Scientist: The surface this binder covers is a patch of greasy helical side chains, bordered by acidic residues, on a DUF2750 domain-containing protein from Aeromonadales. The binder is a 63-residue minibinder.

Target: MSDSHQQDYQRFLDEVTANHVMWGVRFGEEWVVCDSSEFEDTEVMPVWSTEAEAKAQCIDEWAEYIPFEISLAEFLEVWVEDMSEDGVRIGPNWDEDLDGVELDVLELVKALA

Starting binder: MRAYFRPHPASEEIRQFIFDVLREKIDAARGDASARARLAERIRFFPMLTPEEREELYRRLAQ

Backbone model:
Amino acid sequence: MSDSHQQDYQRFLDEVTANHVMWGVRFGEEWVVCDSSEFEDTEVMPVWSTEAEAKAQCIDEWAEYIPFEISLAEFLEVWVEDMSEDGVRIGPNWDEDLDGVELDVLELVKALA
Amino acid sequence: MRAYFRPHPASEEIRQFIFDVLREKIDAARGDASARARLAERIRFFPMLTPEEREELYRRLAQ
């Protein structure tokens, strides 16, 4: 369980550093975020290292959403500062039940660098 | 589940953070040829670094 979530997280790091892209789930201009399982009043943005994994989430309540790429450059230049300021955490390569590692966005940047 | 709107471009603070992290990793990889080879490739391709920053990290990696 936590070992598989750690492996999913490590795979995210490996694939994003190799391919320079990650994927969120989006409808129009709205990106999906979820409630943190660790902190009250805290949101987590799930992201995936492949389009296929993000697309797999576009069912049921997210059926109208689509996978949408965020280049690594865009993530670092546009997203990181504002997510950090807003206290929005990141959830890399969460599984089909939306379970996985959750961490501060600057911790993810440190791991990617 | 909620929606999040994308904000405007980032500041120099994040670039400095990235530079400092890479510098620390270079120092920690002293004597580890495999790790240093991976860091050299990372510095070449990681976005946001200026050419001057890449050169400084390369110089440090060569020490």

How does it sit?

Colleague: Its first helix and the loop after its second lie against the target's helices, while its N-terminal tail reaches toward Trp31 and Val33 of the target. All structures and outcomes here come from a model, so they are likely but unverified.

Scientist: What does I14L do, in the first helix?

Colleague: Predicted binding is improved. Like isoleucine, leucine rests against the target's Val80 and Glu81, so its different branching may simply fit better. Tail contacts also shift, and binder Phe45 meets target His20. This becomes the baseline.

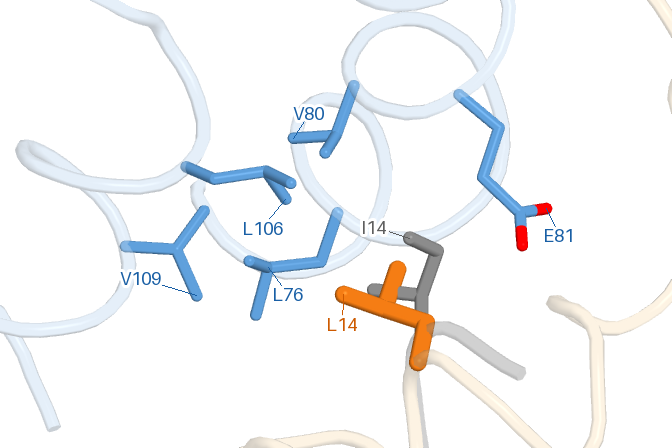
I14L near target Val80 and Glu81, with the old side chain gray, the new one orange and target residues blue. Only one of the repeated predictions is pictured each time, with dashes for its possible hydrogen bonds; the text counts only contacts that most of the models share.

Scientist: And S11R/L14H?

Colleague: That greatly reduces predicted binding, and the model cannot place the binder reliably. In the baseline, Ser11, just before the first helix, hydrogen-bonds to target Glu81, and Leu14 covers target Val80. A polar histidine may suit that greasy spot poorly, though either change could be responsible.

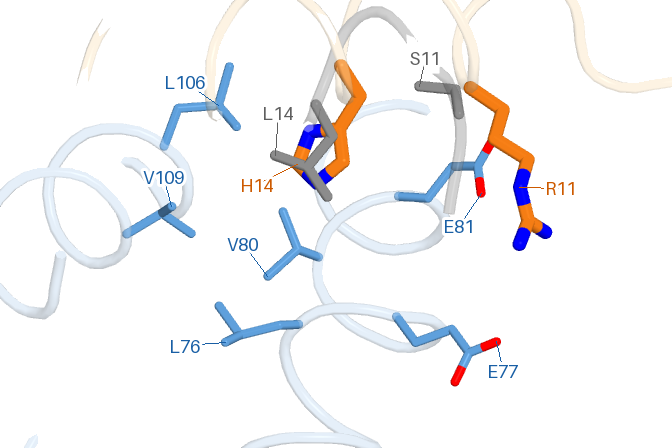
S11R/L14H with target Glu77, Val80 and Glu81.

Scientist: What about F45T/M48L, around the end of the second helix?

Colleague: The pair improves predicted binding. Phe45 leans on target His20, which the smaller threonine only grazes. Leu48 keeps methionine's contacts with target Leu76 and Glu77, perhaps with less flexibility to give up on binding. I can't divide the credit, and both changes join the baseline.

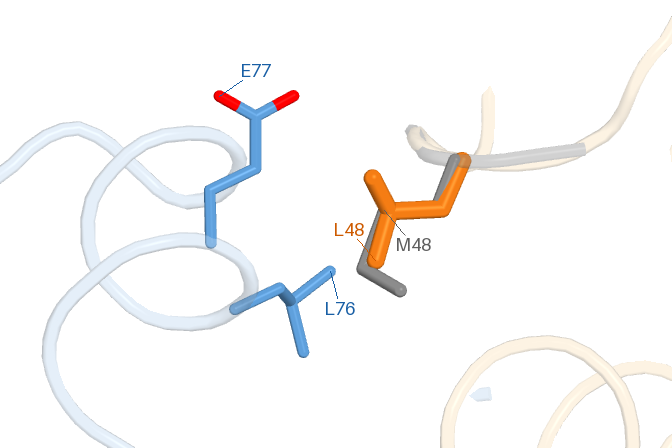
M48L beside target Leu76 and Glu77.

Scientist: How does E24Q/L48F compare?

Colleague: Predicted binding is reduced. Position 24, in the first helix, makes no lasting contact either way. Phe48 still meets target Leu76 and Glu77, but neighbouring binder Pro47 loses Leu76. The larger ring may displace the loop, although it isn't tested alone.

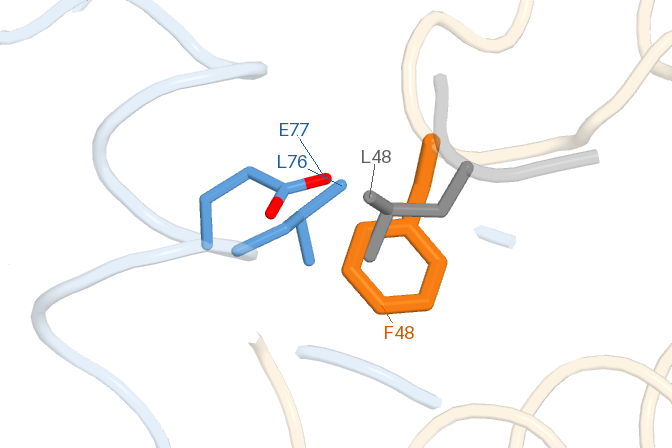
L48F beside target Leu76 and Glu77.

Scientist: Suppose the step is Y4I/L48H.

Colleague: There is a large reduction in predicted binding. In the tail, Tyr4 hydrogen-bonds to target Asp86 in the current baseline, whereas isoleucine finds no stable partner. His48 keeps leucine's partners and adds a hydrogen bond to the backbone of target Ala73, while binder Leu14 loses target Glu81. The new bond may not repay the cost of burying a polar ring.

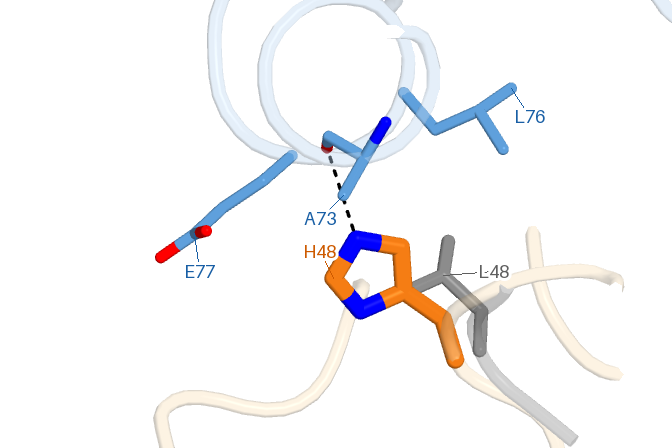
L48H with target Ala73, Leu76 and Glu77.

Scientist: What happens with M1R/Y4L/F46L?

Colleague: Predicted binding is reduced. At the tail's tip, Arg1 trades methionine's contacts with target Glu30, Val32 and Tyr65 for a backbone hydrogen bond to Trp31. Leu4 cannot bond to target Asp86. In the loop after the second helix, Phe46 spans the target's Leu72, Leu76, Leu112 and Ala113, but leucine reaches only Ala113. That thinner hydrophobic cover is a plausible cause.

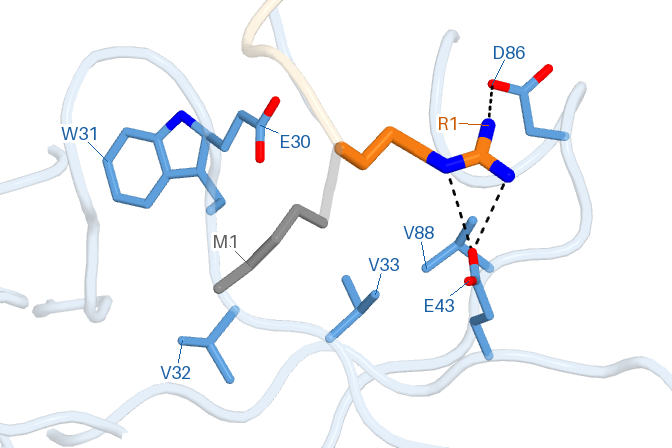
M1R with target Glu30, Trp31 and Val32.

Scientist: And A3Y/R6K, both in the tail?

Colleague: They leave predicted binding essentially unchanged. Ala3 only brushes target Glu29 and Glu30, while tyrosine settles against Trp79, Met83 and Val88. Lys6 loses arginine's faint contact with target Val78 and Asp82. The extra packing brings no net gain, so the baseline stays.

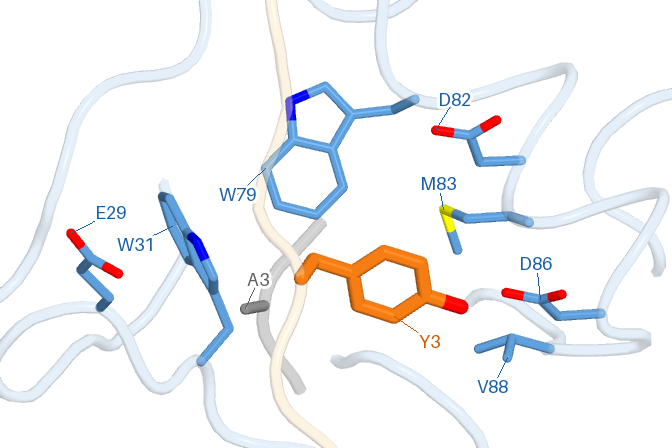
A3Y with target Trp79, Met83 and Val88.

Scientist: What does Y4D/E24V/L48H give?

Colleague: Greatly reduced predicted binding, with no dependable bound structure. Aspartate would put a negative charge near target Asp86, Tyr4's partner, and histidine again replaces the greasy Leu48. Glu24 has no regular target contact to lose, though valine is less favourable in a helix. Any of these could contribute.

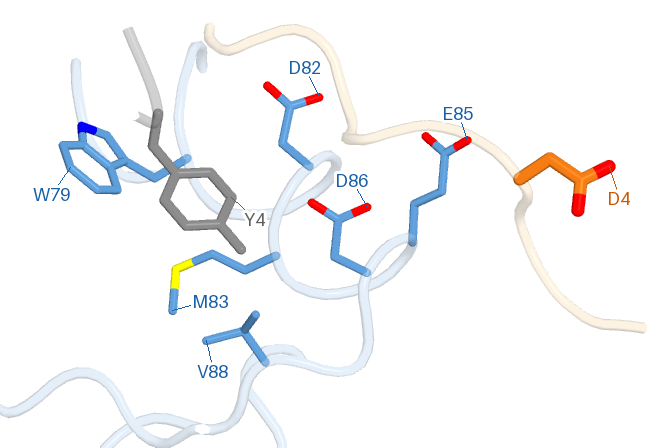
Y4D laid onto the earlier design's pose, near target Asp82, Glu85 and Asp86.

Scientist: How about F5N/F46Y?

Colleague: Predicted binding is sharply reduced. In the tail, Asn5 swaps phenylalanine's packing against target Trp79 for a hydrogen bond to Glu29. Tyr46 retains target Leu76, Leu112 and Ala113 and bonds to the Val109 backbone, but loses Leu72. Accommodating the hydroxyl may pull the ring from its hydrophobic seat, though the tail change could also matter.

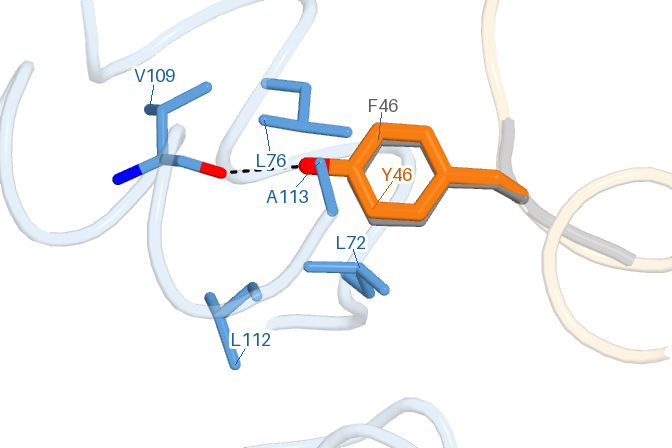
F46Y with target Leu72, Leu76, Val109 and Leu112.

Scientist: What comes of M1R/V21L?

Colleague: A large reduction in predicted binding. Arg1 gives up methionine's packing and merely skims target Glu30, Trp31, Val33 and Glu43. In the first helix, Leu21 keeps valine's contact with target Lys110 and adds Ala113, but binder Ile18 loses target Val109. The longer side chain may prop the helix away, although the two changes aren't separated.

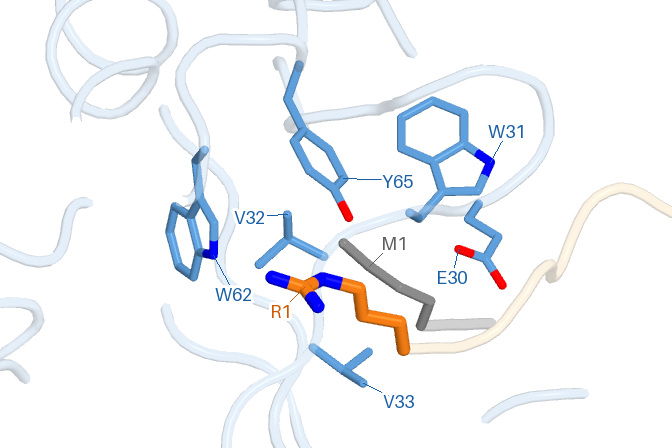
M1R with target Glu30, Val32 and Tyr65.

Scientist: And R6M by itself?

Colleague: Predicted binding stays about the same. Arg6 only grazes target Val78 and Asp82, and methionine grazes just Val78. Even near an acidic residue, this positive charge seems to add little. The baseline stays.

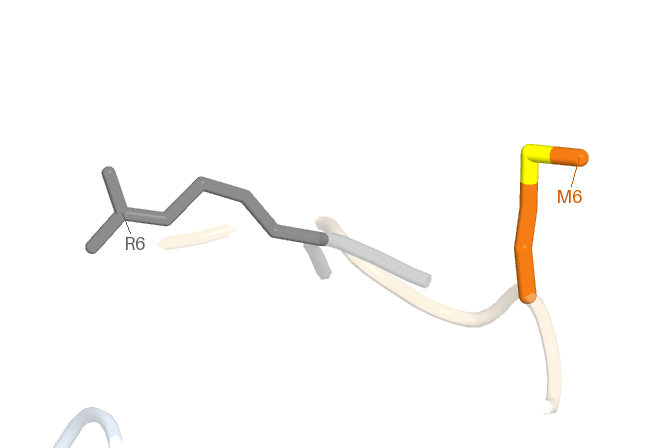
R6M, with the old binder laid onto the new pose and no target residue close enough to draw.

Scientist: What about M1P?

Colleague: It makes no appreciable difference to predicted binding and isn't kept. Proline holds on to target Glu30 and Tyr65 but loses Val32, suggesting that methionine's reach is dispensable.

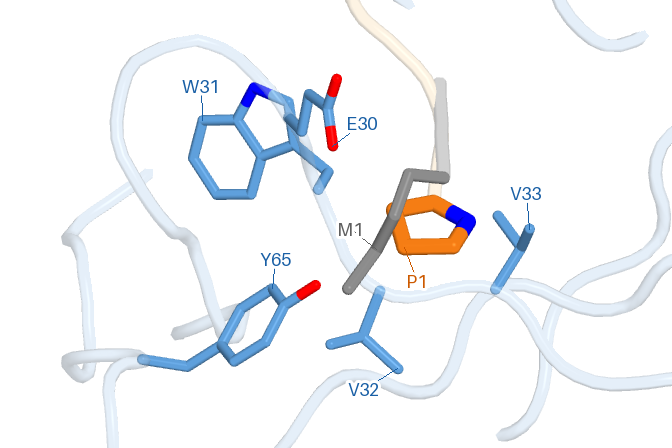
M1P with target Glu30, Val32 and Tyr65.

Scientist: How does R2P/Y4P/P7S fare, all in the tail?

Colleague: Predicted binding is improved. Arg2 makes salt bridges with target Glu43 and Asp86, a backbone hydrogen bond with Trp31 and a contact with Val33. Proline loses them all, and Pro4 loses the Asp86 hydrogen bond. Ser7 lightly touches target Glu77 and Val78, where proline had no settled contact, and binder Leu14 loses target Glu81.

The contacts don't explain the gain. Prolines restrict the backbone, so perhaps they disfavour competing tail arrangements. All three changes enter the baseline, which suggests that losing Tyr4's bond isn't enough to explain the earlier setbacks.

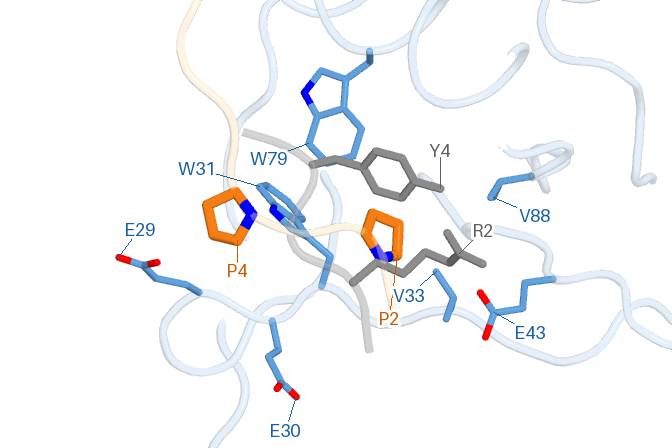
R2P/Y4P with target Trp31, Val33 and Glu43.

Scientist: What does S11R/E13R do?

Colleague: Predicted binding is effectively unchanged, so neither is kept. Arg11 exchanges serine's hydrogen bonds to target Glu81 for a salt bridge with Glu77, and binder Ala10 now meets Glu81. Position 13, in the first helix, stays free of the target. Since arginine is tolerated at 11 here, histidine looks the likelier problem in S11R/L14H.

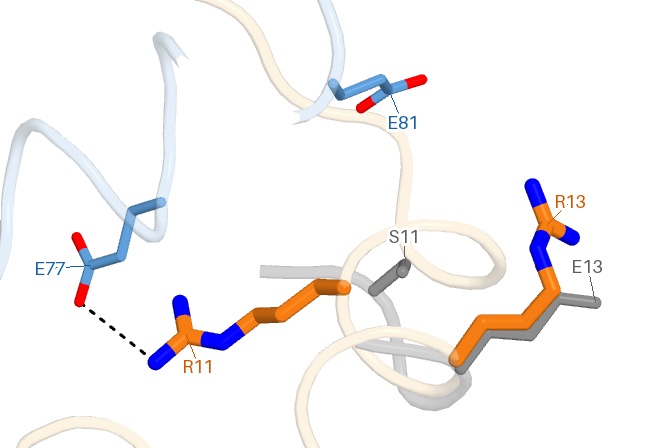
S11R/E13R with target Glu77 and Glu81.

Scientist: And F5I/P47G?

Colleague: Predicted binding is greatly reduced, and no reliable complex emerges. Phe5 has no consistent target contact in this baseline, whereas Pro47 nestles against the target's Leu72, Ala73 and Leu76. Glycine removes that ring and loosens the loop carrying Phe46 and Leu48, making it my main suspect.

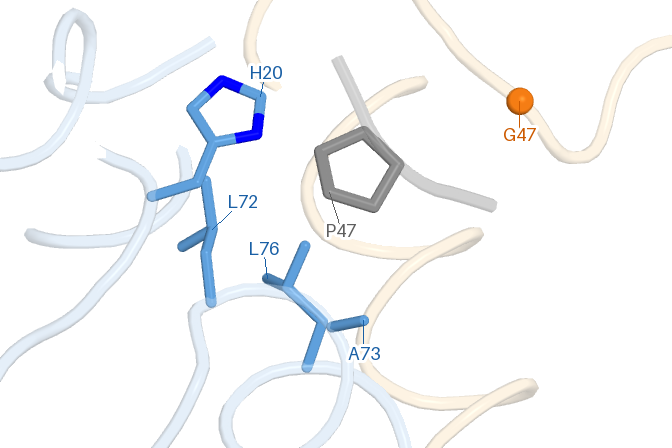
P47G laid onto the earlier design's pose, near target Leu72, Ala73 and Leu76.

Scientist: What about F5W/S7A/L14S?

Colleague: That strongly reduces predicted binding. Trp5 gains a contact with target Trp79, and Ala7, like serine, hardly engages. Ser14 loses leucine's hold on target Val80 and only brushes Glu81. Binder Ile18 also loses target Val109, Phe46 loses Leu72, and Ser11 loses its backbone bond to Glu81. A small polar residue at 14 probably leaves a gap that unsettles the wider interface.

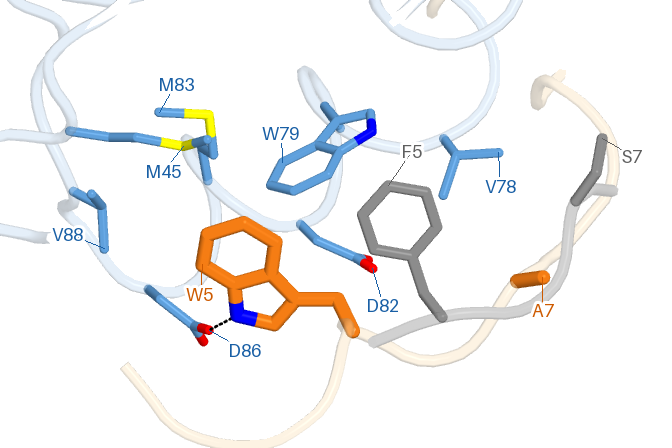
F5W/S7A with target Val78, Trp79 and Met83.

Scientist: How does M1A/F17N/F46V turn out?

Colleague: Predicted binding is heavily reduced, and the binder's position becomes uncertain. Met1 only skims the target by now. But Phe17, in the first helix, lies against target Val109 and Lys110, and Phe46 covers the leucine patch. Replacing those rings with polar asparagine and short valine probably strips away too much hydrophobic surface, though their shares are unknown.

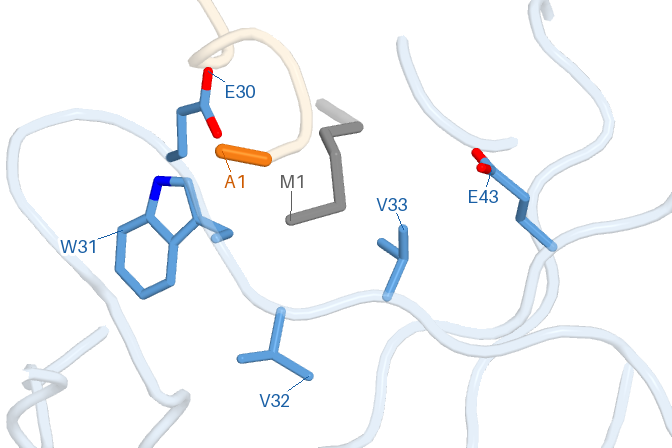
M1A laid onto the earlier design's pose, near target Glu30, Trp31 and Val33.

Scientist: And A33R, in the second helix?

Colleague: Predicted binding is much the same. Neither side chain engages the target, so the added charge has no evident partner. Binder Leu14 regains target Glu81 without a clear benefit, and the baseline stands.

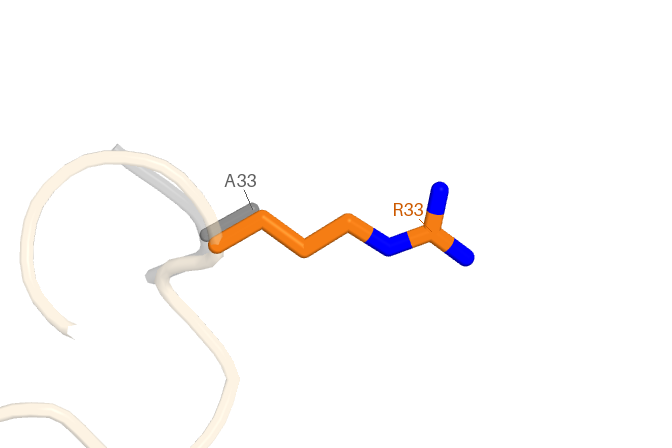
A33R, with no target residue close enough to draw.

Scientist: Which design comes out best?

Colleague: The one carrying R2P/Y4P/P7S/I14L/F45T/M48L. Its predicted binding is greatly improved over the start, and its interface is modelled with confidence.

Its sequence: MPAPFRSHPASEELRQFIFDVLREKIDAARGDASARARLAERIRTFPLLTPEEREELYRRLAQ

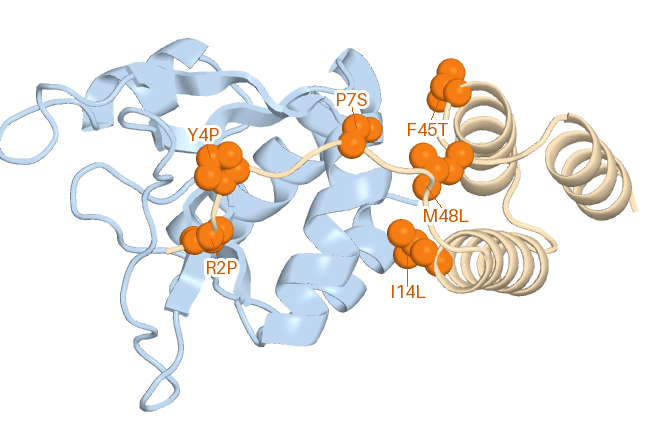
The whole final complex, with the target pale blue, the binder pale orange and side chains that differ from the start as orange spheres.

Scientist: So what does this target want from a binder?

Colleague: The predictions favor close hydrophobic packing from two parts of the binder. In the first helix, Leu14 covers target Val80, while Phe17, Ile18, Val21 and Leu22 line the target's Val109, Lys110 and Ala113. In the loop, an aromatic Phe46, a rigid Pro47 and an aliphatic Leu48 cover the patch around target Leu72 and Leu76.

Polar contacts frame these. Binder Ser11 bonds to target Glu81, though an arginine reaching Glu77 appears acceptable. Binder Lys25 and Arg42 bond to the backbone at the target's C-terminal end, but neither is varied here.

The predictions argue against polar residues at binder positions 14, 17 and 48, a smaller or hydroxyl-bearing side chain at 46, glycine at 47, and extra bulk at 21 or 48. Those warnings all come from combined changes, so each is an inference. Extra tail contacts and unpartnered charges bring no predicted gain, so the priority is to keep the hydrophobic core snug.